Computed Effects of Sequence Changes in a 63-Residue Minibinder

The target is a DUF4265 domain-containing protein from Catellatospora.

Target sequence: MFELDEDPNRIALAYREEDGQVFREIVAARRLPGGLIELLSSPGLVMGCAEGDVIILEGMGFQVVRRGPNLCVQAYADPQFTDEVIDRFTAAFAGIGGRVDAPEHRQFVVVTVAADAGTGAVEAIMEELAAGVPGLEWQFGNAAH

Starting binder sequence, the first parent sequence: MSKYLRRKIKPAKIPLKVAEEYQEKNGVSSFSEIVVEDSNGKFGIIVPSIKAAEKYLKELKAQ

Modelled complex:
Amino acid sequence: MFELDEDPNRIALAYREEDGQVFREIVAARRLPGGLIELLSSPGLVMGCAEGDVIILEGMGFQVVRRGPNLCVQAYADPQFTDEVIDRFTAAFAGIGGRVDAPEHRQFVVVTVAADAGTGAVEAIMEELAAGVPGLEWQFGNAAH
Amino acid sequence: MSKYLRRKIKPAKIPLKVAEEYQEKNGVSSFSEIVVEDSNGKFGIIVPSIKAAEKYLKELKAQ
Repeated sequence: MFELDEDPNRIALAYREEDGQVFREIVAARRLPGGLIELLSSPGLVMGCAEGDVIILEGMGFQVVRRGPNLCVQAYADPQFTDEVIDRFTAAFAGIGGRVDAPEHRQFVVVTVAADAGTGAVEAIMEELAAGVPGLEWQFGNAAH
Repeated sequence: MSKYLRRKIKPAKIPLKVAEEYQEKNGVSSFSEIVVEDSNGKFGIIVPSIKAAEKYLKELKAQ
């Protein structure tokens, strides 16, 4: 808690509430005047935002006050992604400029791509990837559910 | 806040077992938050208790 409050380059956003307990994800961010926060990365667990969005914190949640230029894809594998599969994500998204990242535990992958690429292009890539990765589940992180 | 909040268990570089022993030895209540993060800090989560952290880690490693 102290360390996040003192770190100007990270924030914590709630992604799950269970039995009155709140789980939060650490997201790269830049603090701006007026309590505004610009996201510098796309979250893997938090829904409703992506890299480049400007948000304001509200209670344990947030409001997007300005949508940025990106879509994000959140993908999950059981038990985890291999580096080979992550390389396939990277290759598949290269043609539309998507950036692929994953935590060290490899249980999810985040892709950040310009919204101008269109959800259809992303869906086509993800359908092809899913055909080759049994059990892959995925969603847009910042699209309406 | 109180001095009790300042005794929070350090972030994810402390093994969960060590964090649990610290909390028991020092009487820190279950309101302490635990940070579980990558070595480079790019990805991470904050969980509300040691028990919640154990559950989260099991869910991440579920077959």

Every structure and every effect on binding reported here was computed by a predictive model; none was measured at the bench.

1. The first variant carried two loop changes, glutamate 33 to serine and aspartate 38 to tyrosine. In the parent sequence, Glu33 formed a salt bridge with target Arg24. Asp38 packed against target Pro103 and Glu104 and its side chain hydrogen-bonded to the backbone of Glu104, although the two like charges sat close together. As far as binding the target went, the pair was predicted to be detrimental, and the parent sequence was kept. The model gave no trustworthy placement for either new residue. Serine carries no charge to pair with Arg24, which may have contributed.

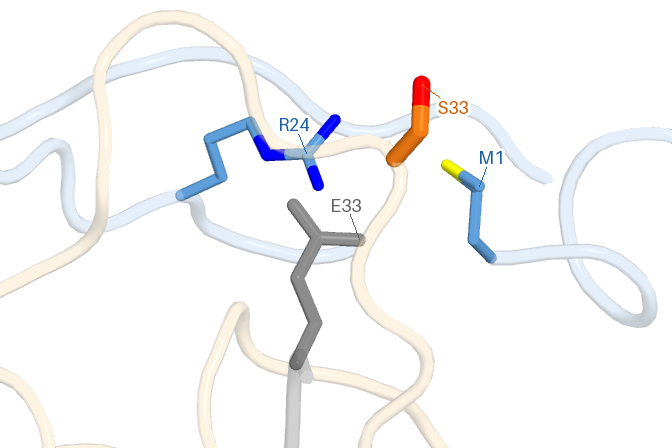
Close-up of glutamate 33 to serine, old side chain gray, new one orange and target Met1 and Arg24 blue, with the variant laid onto the earlier design's pose. Only one of the repeated predictions is pictured each time, with dashes for its possible hydrogen bonds; the text follows the consensus of the predictions, so the two can differ.

2. Four changes were combined: proline 11 to leucine, aspartate 38 to glutamate, glutamate 59 to histidine and glutamine 63 to alanine. Pro11 and Gln63 had no steady contact with the target, Glu59 only brushed target Gln107, and Asp38 held its contacts with target Pro103 and Glu104. The mutant looked like a step backward in the predictions, so the parent sequence stood. The new contacts could not be read reliably. Glutamate keeps the charge of aspartate but is longer, and may have fitted less well beside Pro103.

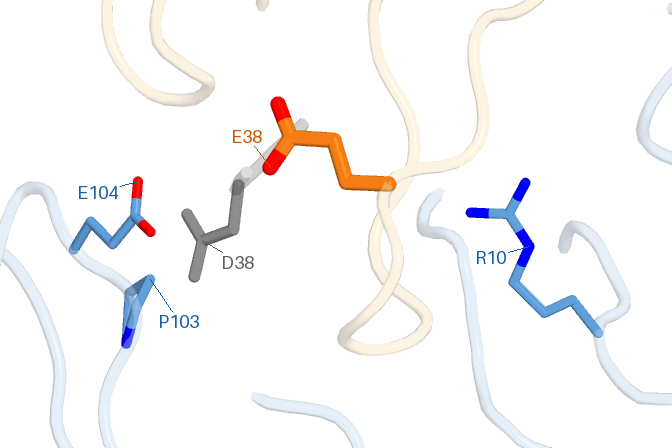
Close-up of aspartate 38 to glutamate, with target Arg10, Pro103 and Glu104 drawn and the variant laid onto the earlier design's pose.

3. This variant joined lysine 42 to arginine with isoleucine 45 to valine. Lys42 packed on target Asp101 and formed a salt bridge with it; Ile45, on the second strand, lightly touched target Tyr15, Arg24, Glu25, Ile26 and Leu45. The two changes were predicted to render the binder less sticky toward the target than the parent sequence, which was retained. Neither residue's new position was dependable. Arginine keeps the positive charge, so the parent contacts do not explain the loss.

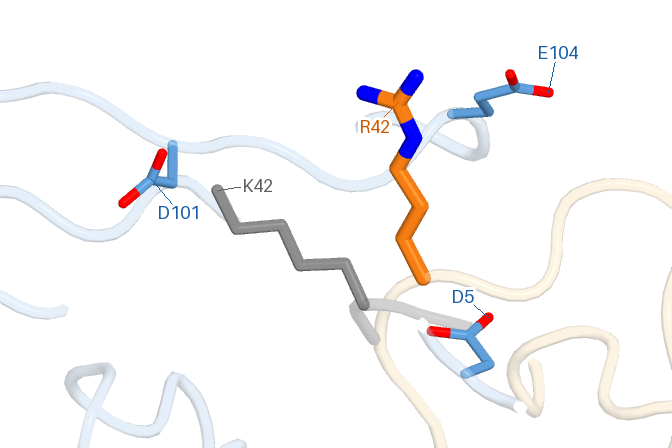
Close-up of lysine 42 to arginine, with target Asp5, Asp101 and Glu104 drawn.

4. Glutamate 33 to alanine, lysine 42 to arginine, leucine 60 to valine and alanine 62 to glycine were made together. Glu33 was paired with target Arg24, Lys42 with target Asp101, and Leu60 packed on target His105 and Gln107; Ala62 touched nothing steadily. With these changes the modelled complex weakened, and the parent sequence remained in place. No firm contacts could be assigned afterward. Uncharged alanine cannot replace the Glu33 salt bridge, one possible reason among four changes.

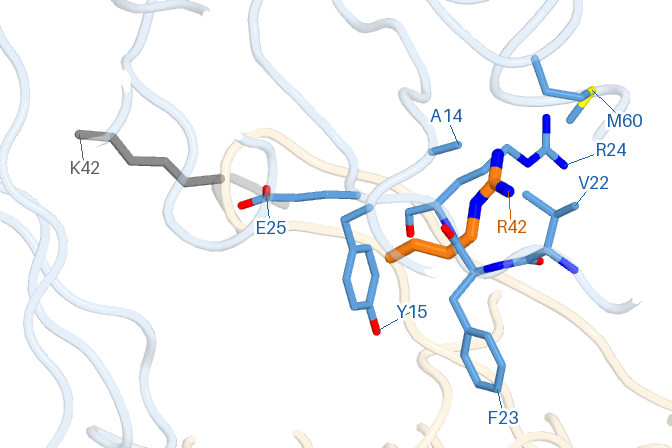
Close-up of lysine 42 to arginine, with target Ala14, Tyr15, Val22, Phe23, Arg24, Glu25 and Met60 drawn and the variant laid onto the earlier design's pose.

5. The changes were proline 11 to aspartate, glutamate 33 to arginine, alanine 52 to serine and tyrosine 56 to leucine. Pro11 had no steady contact, Glu33 bridged to target Arg24, Ala52 packed on target Phe23, and Tyr56 grazed target Tyr15 and Leu45. For binding the target, the set was predicted to be detrimental, leaving the parent sequence as it was. The placement of all four new residues was uncertain. Arginine 33 would carry the same charge as target Arg24, a plausible source of repulsion.

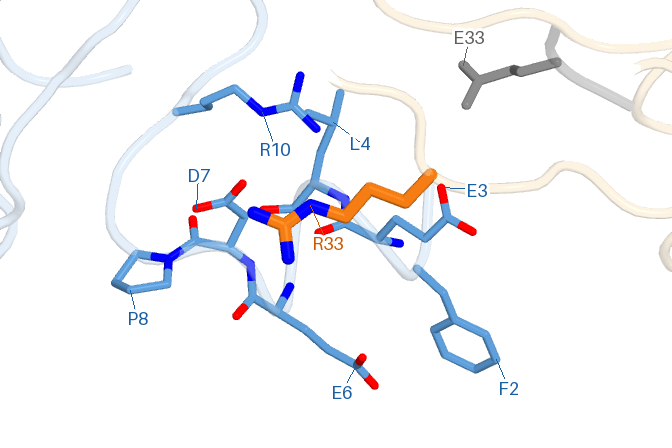
Close-up of glutamate 33 to arginine, with target Phe2, Glu3, Leu4, Glu6, Asp7, Pro8 and Arg10 drawn and the variant laid onto the earlier design's pose.

6. Three charged residues were altered: glutamate 33 to valine, aspartate 38 to glutamate and lysine 55 to glutamate. Glu33 bridged to target Arg24, Asp38 contacted target Pro103 and Glu104, and Lys55, on the second helix, formed a salt bridge with target Glu18. The mutant again looked like a step backward by prediction, and the parent sequence was not replaced. The model left the new contacts unresolved. Glutamate 55 would face the like charge of Glu18, which may have disfavored the complex.

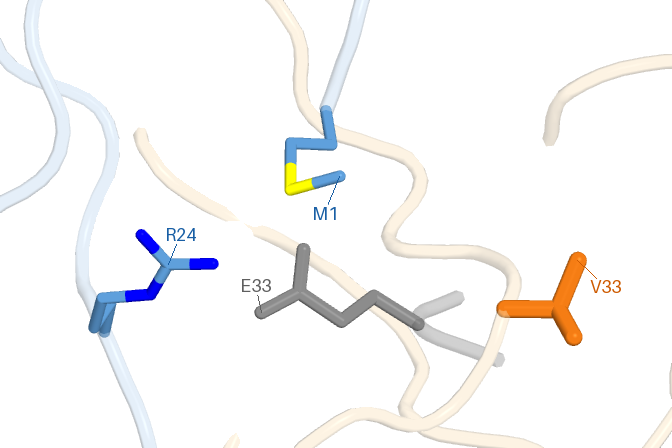
Close-up of glutamate 33 to valine, with target Met1 and Arg24 drawn and the variant laid onto the earlier design's pose.

7. Phenylalanine 43 to leucine was paired with isoleucine 46 to methionine. Phe43 packed on target Asp101, Ala102, Pro103 and Phe108. Ile46 packed on target Arg24 and Ile26 while its backbone hydrogen-bonded to that of Arg24. The pair was expected to leave the binder less sticky toward the target, so the parent sequence carried on. The altered side chains had no reliable modelled position. Leucine is nonpolar but lacks the aromatic ring that Phe43 offered to Pro103 and Phe108, perhaps a poorer match.

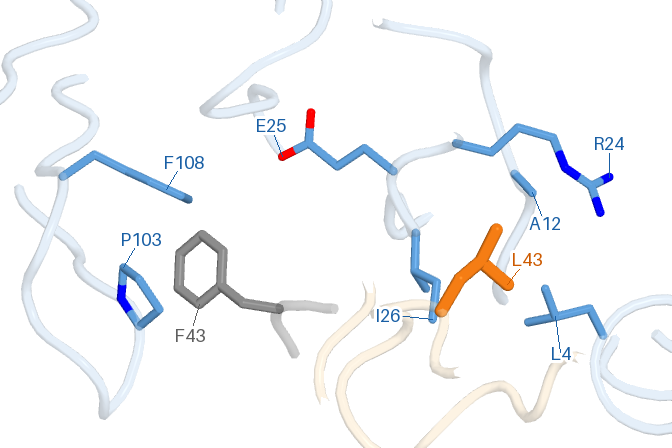
Close-up of phenylalanine 43 to leucine, with target Leu4, Ala12, Arg24, Glu25, Ile26, Pro103 and Phe108 drawn and the variant laid onto the earlier design's pose.

8. Here phenylalanine 43 to glutamine came with glutamate 59 to aspartate and lysine 61 to serine. Phe43 filled the patch around target Ala102, Pro103 and Phe108 and also packed on Asp101; Glu59 and Lys61 each made only slight contact with target Gln107. The computed complex weakened with these changes, and the parent sequence was kept. Its new contacts were not resolved with confidence. Glutamine is polar and has no ring, so it probably suited the largely nonpolar patch poorly.

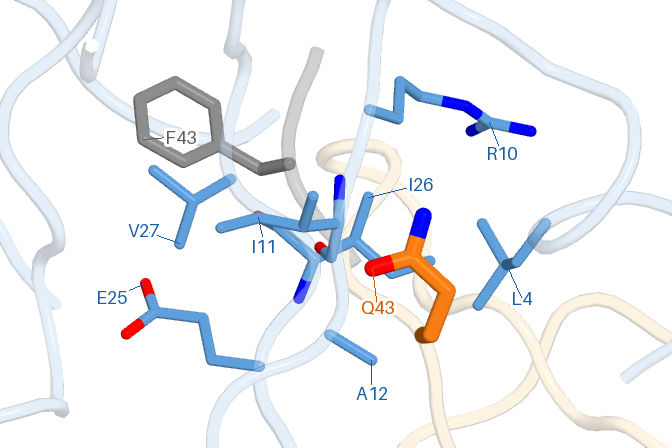
Close-up of phenylalanine 43 to glutamine, with target Leu4, Arg10, Ile11, Ala12, Glu25, Ile26 and Val27 drawn and the variant laid onto the earlier design's pose.

9. Glutamate 33 to alanine, aspartate 38 to serine and lysine 55 to arginine formed the next set. The old residues met target Arg24, target Pro103 and Glu104, and target Glu18, respectively. As far as binding was concerned, the combination was predicted to be detrimental, and the parent sequence held its place. None of the replacements was placed convincingly. Arginine 55 preserves the positive charge, so the loss of negative charge at position 33 is a likelier contributor, though not an isolated one.

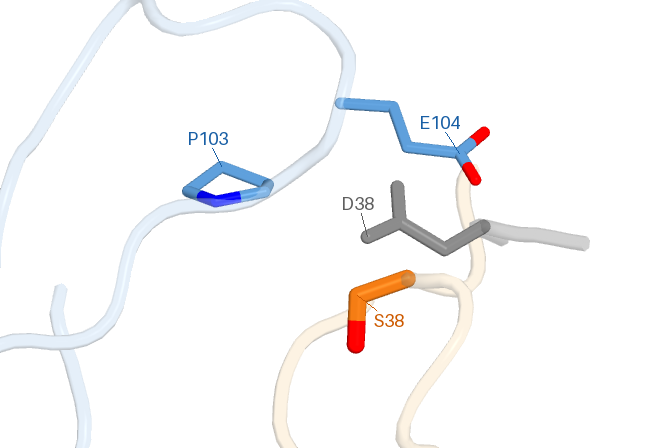
Close-up of aspartate 38 to serine, with target Pro103 and Glu104 drawn.

10. This variant combined phenylalanine 43 to leucine with tyrosine 56 to phenylalanine. Phe43 packed on target Asp101, Ala102, Pro103 and Phe108, while Tyr56 only skimmed target Tyr15 and Leu45. In the predictions the double mutant looked like a step backward from the parent sequence, which was retained. Contacts after the changes remained unclear. The loss of the ring at position 43 may have mattered, but the two effects cannot be separated.

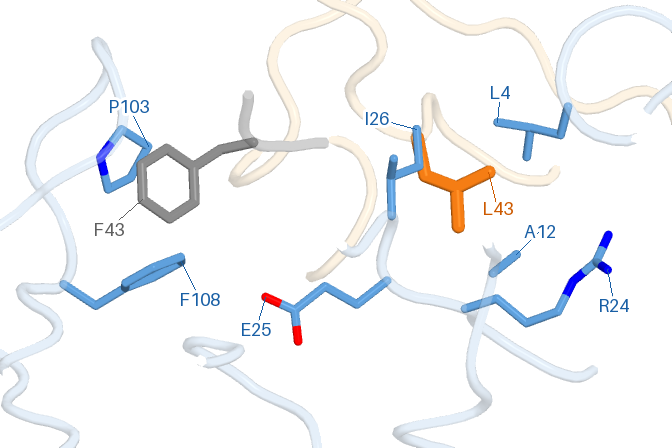
Close-up of phenylalanine 43 to leucine, with target Leu4, Ala12, Arg24, Glu25, Ile26, Pro103 and Phe108 drawn and the variant laid onto the earlier design's pose.

11. Arginine 6 to tryptophan, isoleucine 46 to asparagine and proline 48 to serine were introduced together. Arg6 had no steady contact; Ile46 packed on target Arg24 and Ile26 and made its backbone hydrogen bond to Arg24; Pro48 packed on target Gln21 and Phe23. The set was predicted to make the binder less sticky toward the target, and the parent sequence was unchanged. The modelled placement was too uncertain to list contacts. Polar asparagine would be a weak substitute for isoleucine beside Ile26.

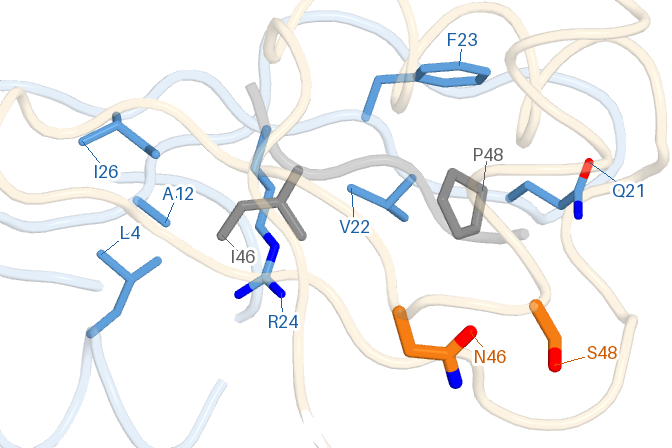
Close-up of isoleucine 46 to asparagine and proline 48 to serine, with target Leu4, Ala12, Gln21, Val22, Phe23, Arg24 and Ile26 drawn and the variant laid onto the earlier design's pose.

12. Isoleucine 45 to alanine was joined by glutamate 59 to glutamine. Ile45 lightly touched target Tyr15, Arg24, Glu25, Ile26 and Leu45, and Glu59 lightly touched target Gln107. With both changes the complex was predicted to weaken, so the parent sequence was carried on. Neither new residue had a settled position. Alanine is much smaller than isoleucine and would offer less nonpolar surface, a possible reason.

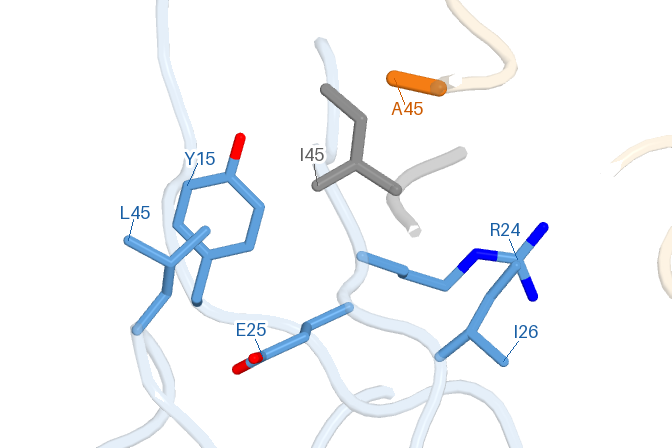
Close-up of isoleucine 45 to alanine, with target Tyr15, Arg24, Glu25, Ile26 and Leu45 drawn and the variant laid onto the earlier design's pose.

13. Aspartate 38 to valine and alanine 52 to serine made up this variant. Asp38 packed on target Pro103 and Glu104 and hydrogen-bonded to the Glu104 backbone; Ala52 packed on target Phe23. For target binding, the pair was predicted to be detrimental, and the parent sequence was preserved. The resulting contacts could not be trusted. Valine's nonpolar side chain cannot make the hydrogen bond that Asp38 supplied, which may account for part of the loss.

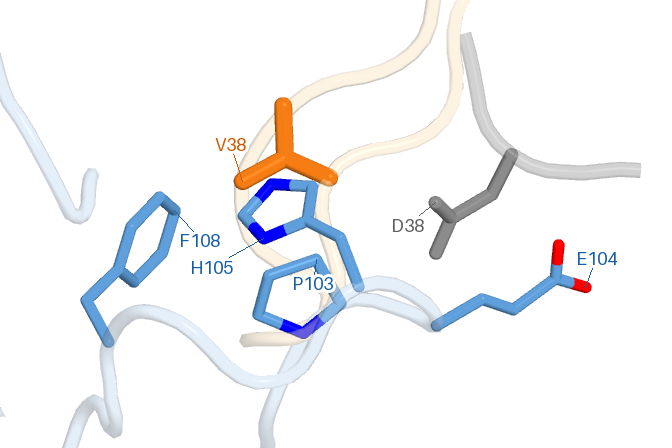
Close-up of aspartate 38 to valine, with target Pro103, Glu104, His105 and Phe108 drawn and the variant laid onto the earlier design's pose.

14. The changes were lysine 8 to methionine, lysine 42 to glycine and glutamine 63 to arginine. Lys8 and Gln63 had no steady target contact, whereas Lys42 packed on and bridged to target Asp101. The mutant looked like a step backward in the model, and the parent sequence stayed. No dependable contacts emerged for the new residues. Glycine has no side chain with which to pair with Asp101, a probable but unisolated cause.

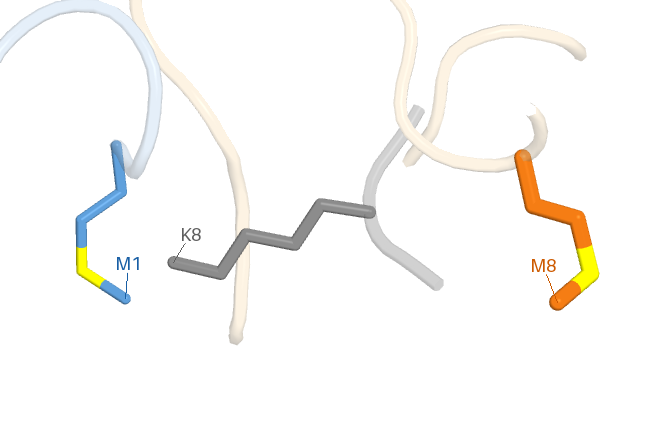
Close-up of lysine 8 to methionine, with target Met1 drawn and the variant laid onto the earlier design's pose.

15. Three helix residues without steady target contact were changed: lysine 8 to arginine, valine 18 to alanine and alanine 53 to leucine. Together they were predicted to render the binder stickier toward the target, and all three passed into a new parent sequence. The changed residues still touched nothing steadily, but the pose shifted: Pro48 now packed on target Val22, and Ser49 hydrogen-bonded to target Gln21. The direct contacts of the changed residues do not explain the gain.

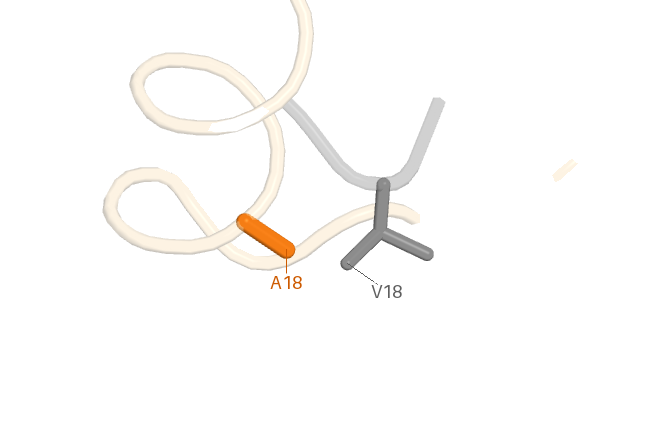
Close-up of valine 18 to alanine, with the old binder laid onto the new pose and no target residue close enough to be drawn.

16. Proline 11 to alanine was combined with aspartate 38 to asparagine. Pro11 had no steady contact, and Asp38 packed on target Pro103 and Glu104 with its hydrogen bond to the Glu104 backbone. The predicted complex strengthened by a large margin, and both changes were carried forward. In a shifted pose, Ala11 packed on target Tyr76 and Arg6 bridged to target Glu137. Asn38 kept Pro103 and the hydrogen bond, while the contacts of Ser39 with the Glu104 backbone, Lys42 with Asp101 and Ile45 with Tyr15 were lost or reduced. The smaller alanine may have let the first helix sit closer.

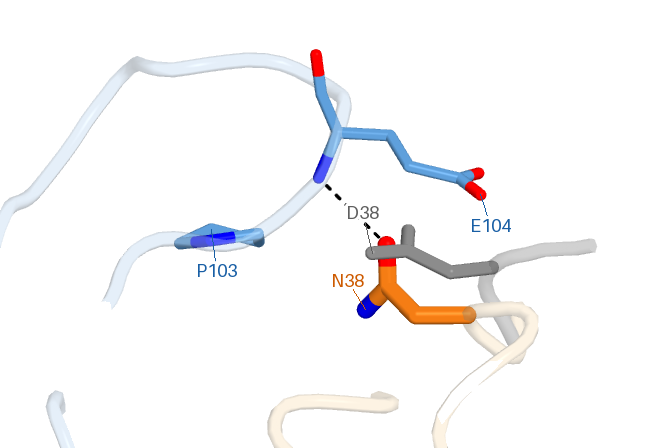
Close-up of aspartate 38 to asparagine, with target Pro103 and Glu104 drawn.

17. The next variant made proline 15 to alanine, phenylalanine 31 to aspartate, asparagine 38 back to aspartate and proline 48 to glutamine. Pro15 packed on target Phe23, Phe31 touched nothing, Asn38 met target Pro103 and the Glu104 backbone, and Pro48 packed on target Gln21, Val22 and Phe23. For binding the target, the set was predicted to be beneficial, and it became the parent sequence. Ala15 kept Phe23, Asp38 regained packing on Glu104, and Gln48 formed a backbone-to-backbone hydrogen bond with Val22. Arg8 now packed on target Tyr15 and Arg16, and Arg7 on Met47, while contacts with Glu137 and Trp138 were lost. No single change can be credited.

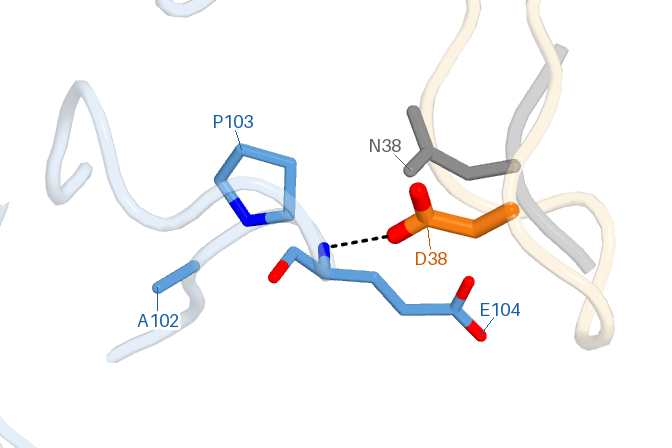
Close-up of asparagine 38 to aspartate, with target Ala102, Pro103 and Glu104 drawn.

18. Arginine 6 to asparagine and alanine 11 to valine were tested next. Arg6 no longer had a steady contact, and Ala11 packed on target Phe23 and Leu45. The mutant looked like a step backward by prediction, and the parent sequence was kept. Val11 added target Tyr15, and Arg7 gained hydrogen bonds to Leu45, Gln74 and Tyr76, but Ala12 lost Phe23 and Tyr56 lost Glu18 and its hydrogen bond to the Asp19 backbone. The bulkier valine may have disturbed the helix packing.

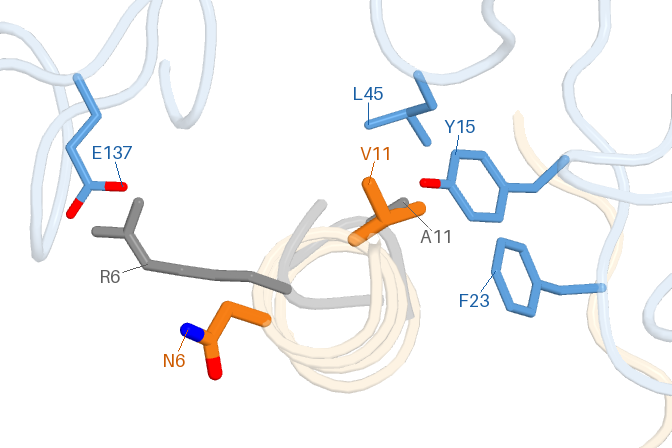
Close-up of alanine 11 to valine and arginine 6 to asparagine, with target Tyr15, Phe23, Leu45 and Glu137 drawn.

19. This variant carried arginine 8 to methionine, lysine 10 to arginine, alanine 11 to valine and glutamine 48 to aspartate. Arg8 packed on target Tyr15 and Arg16 and bridged to Glu18 and Asp19; Lys10 packed on target Tyr76, Ala11 on Phe23 and Leu45, and Gln48 on Val22. The four changes were predicted to render the binder less sticky toward the target, so the parent sequence stood. Arg10 gained a salt bridge with Glu137 and Asp48 kept the contacts of Gln48, but the same Ala12 and Tyr56 contacts vanished as in variant 18. Uncharged methionine also gave up the Arg8 salt bridges, a likely contributor.

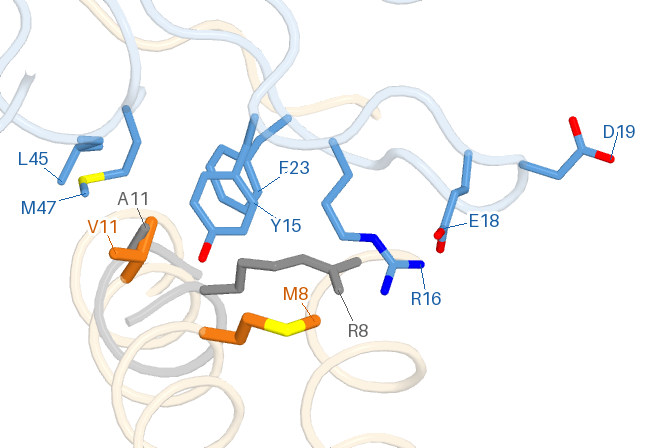
Close-up of arginine 8 to methionine and alanine 11 to valine, with target Tyr15, Arg16, Glu18, Asp19, Phe23, Leu45 and Met47 drawn.

The best design was variant 17, predicted to bind far better than the starting sequence. It differs by lysine 8 to arginine, proline 11 to alanine, proline 15 to alanine, valine 18 to alanine, phenylalanine 31 to aspartate, proline 48 to glutamine and alanine 53 to leucine.

Final binder sequence: MSKYLRRRIKAAKIALKAAEEYQEKNGVSSDSEIVVEDSNGKFGIIVQSIKALEKYLKELKAQ

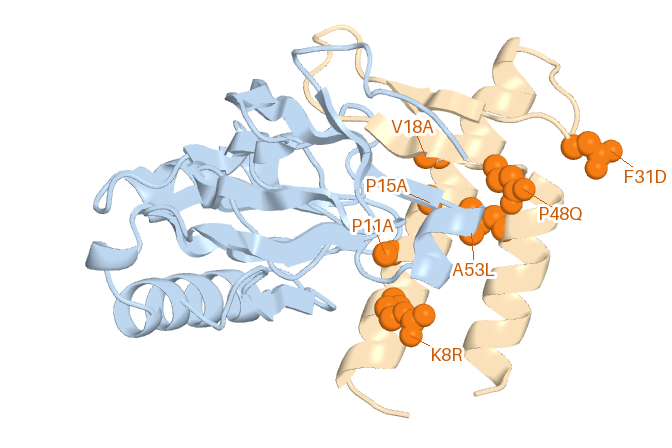
The whole final complex, with the target pale blue, the binder pale orange and the side chains that differ from the start shown as orange spheres.

For this target, the predictions favor a first helix with small nonpolar residues at 11, 12 and 15 against target Phe23, and a positive charge at 8 near Glu18 and Asp19. Valine at 11 appeared only in weaker variants. On the second helix, Leu53 and Tyr56 complete the contact around Val22, Phe23 and Asp19.

In the loop, the predictions favor an aromatic residue at 43 for the patch around Pro103 and Phe108, and lysine at 42 beside Asp101. Position 38 accepted aspartate or asparagine in improved designs, while tyrosine, glutamate, serine and valine occurred only in weaker ones. At 44, 46 and 48, backbone hydrogen bonds align the binder with the target strand; at 48, glutamine fared well in combination, whereas serine and aspartate did not.

The predictions advise against polar or ringless residues at 43, loss of the positive charge at 8, and bulk at 11. Position 33 is less certain: every replacement of its glutamate accompanied a loss, yet its salt bridge with Arg24 is absent from the final interface. Because changes were always made in groups, these preferences remain inferences about single positions.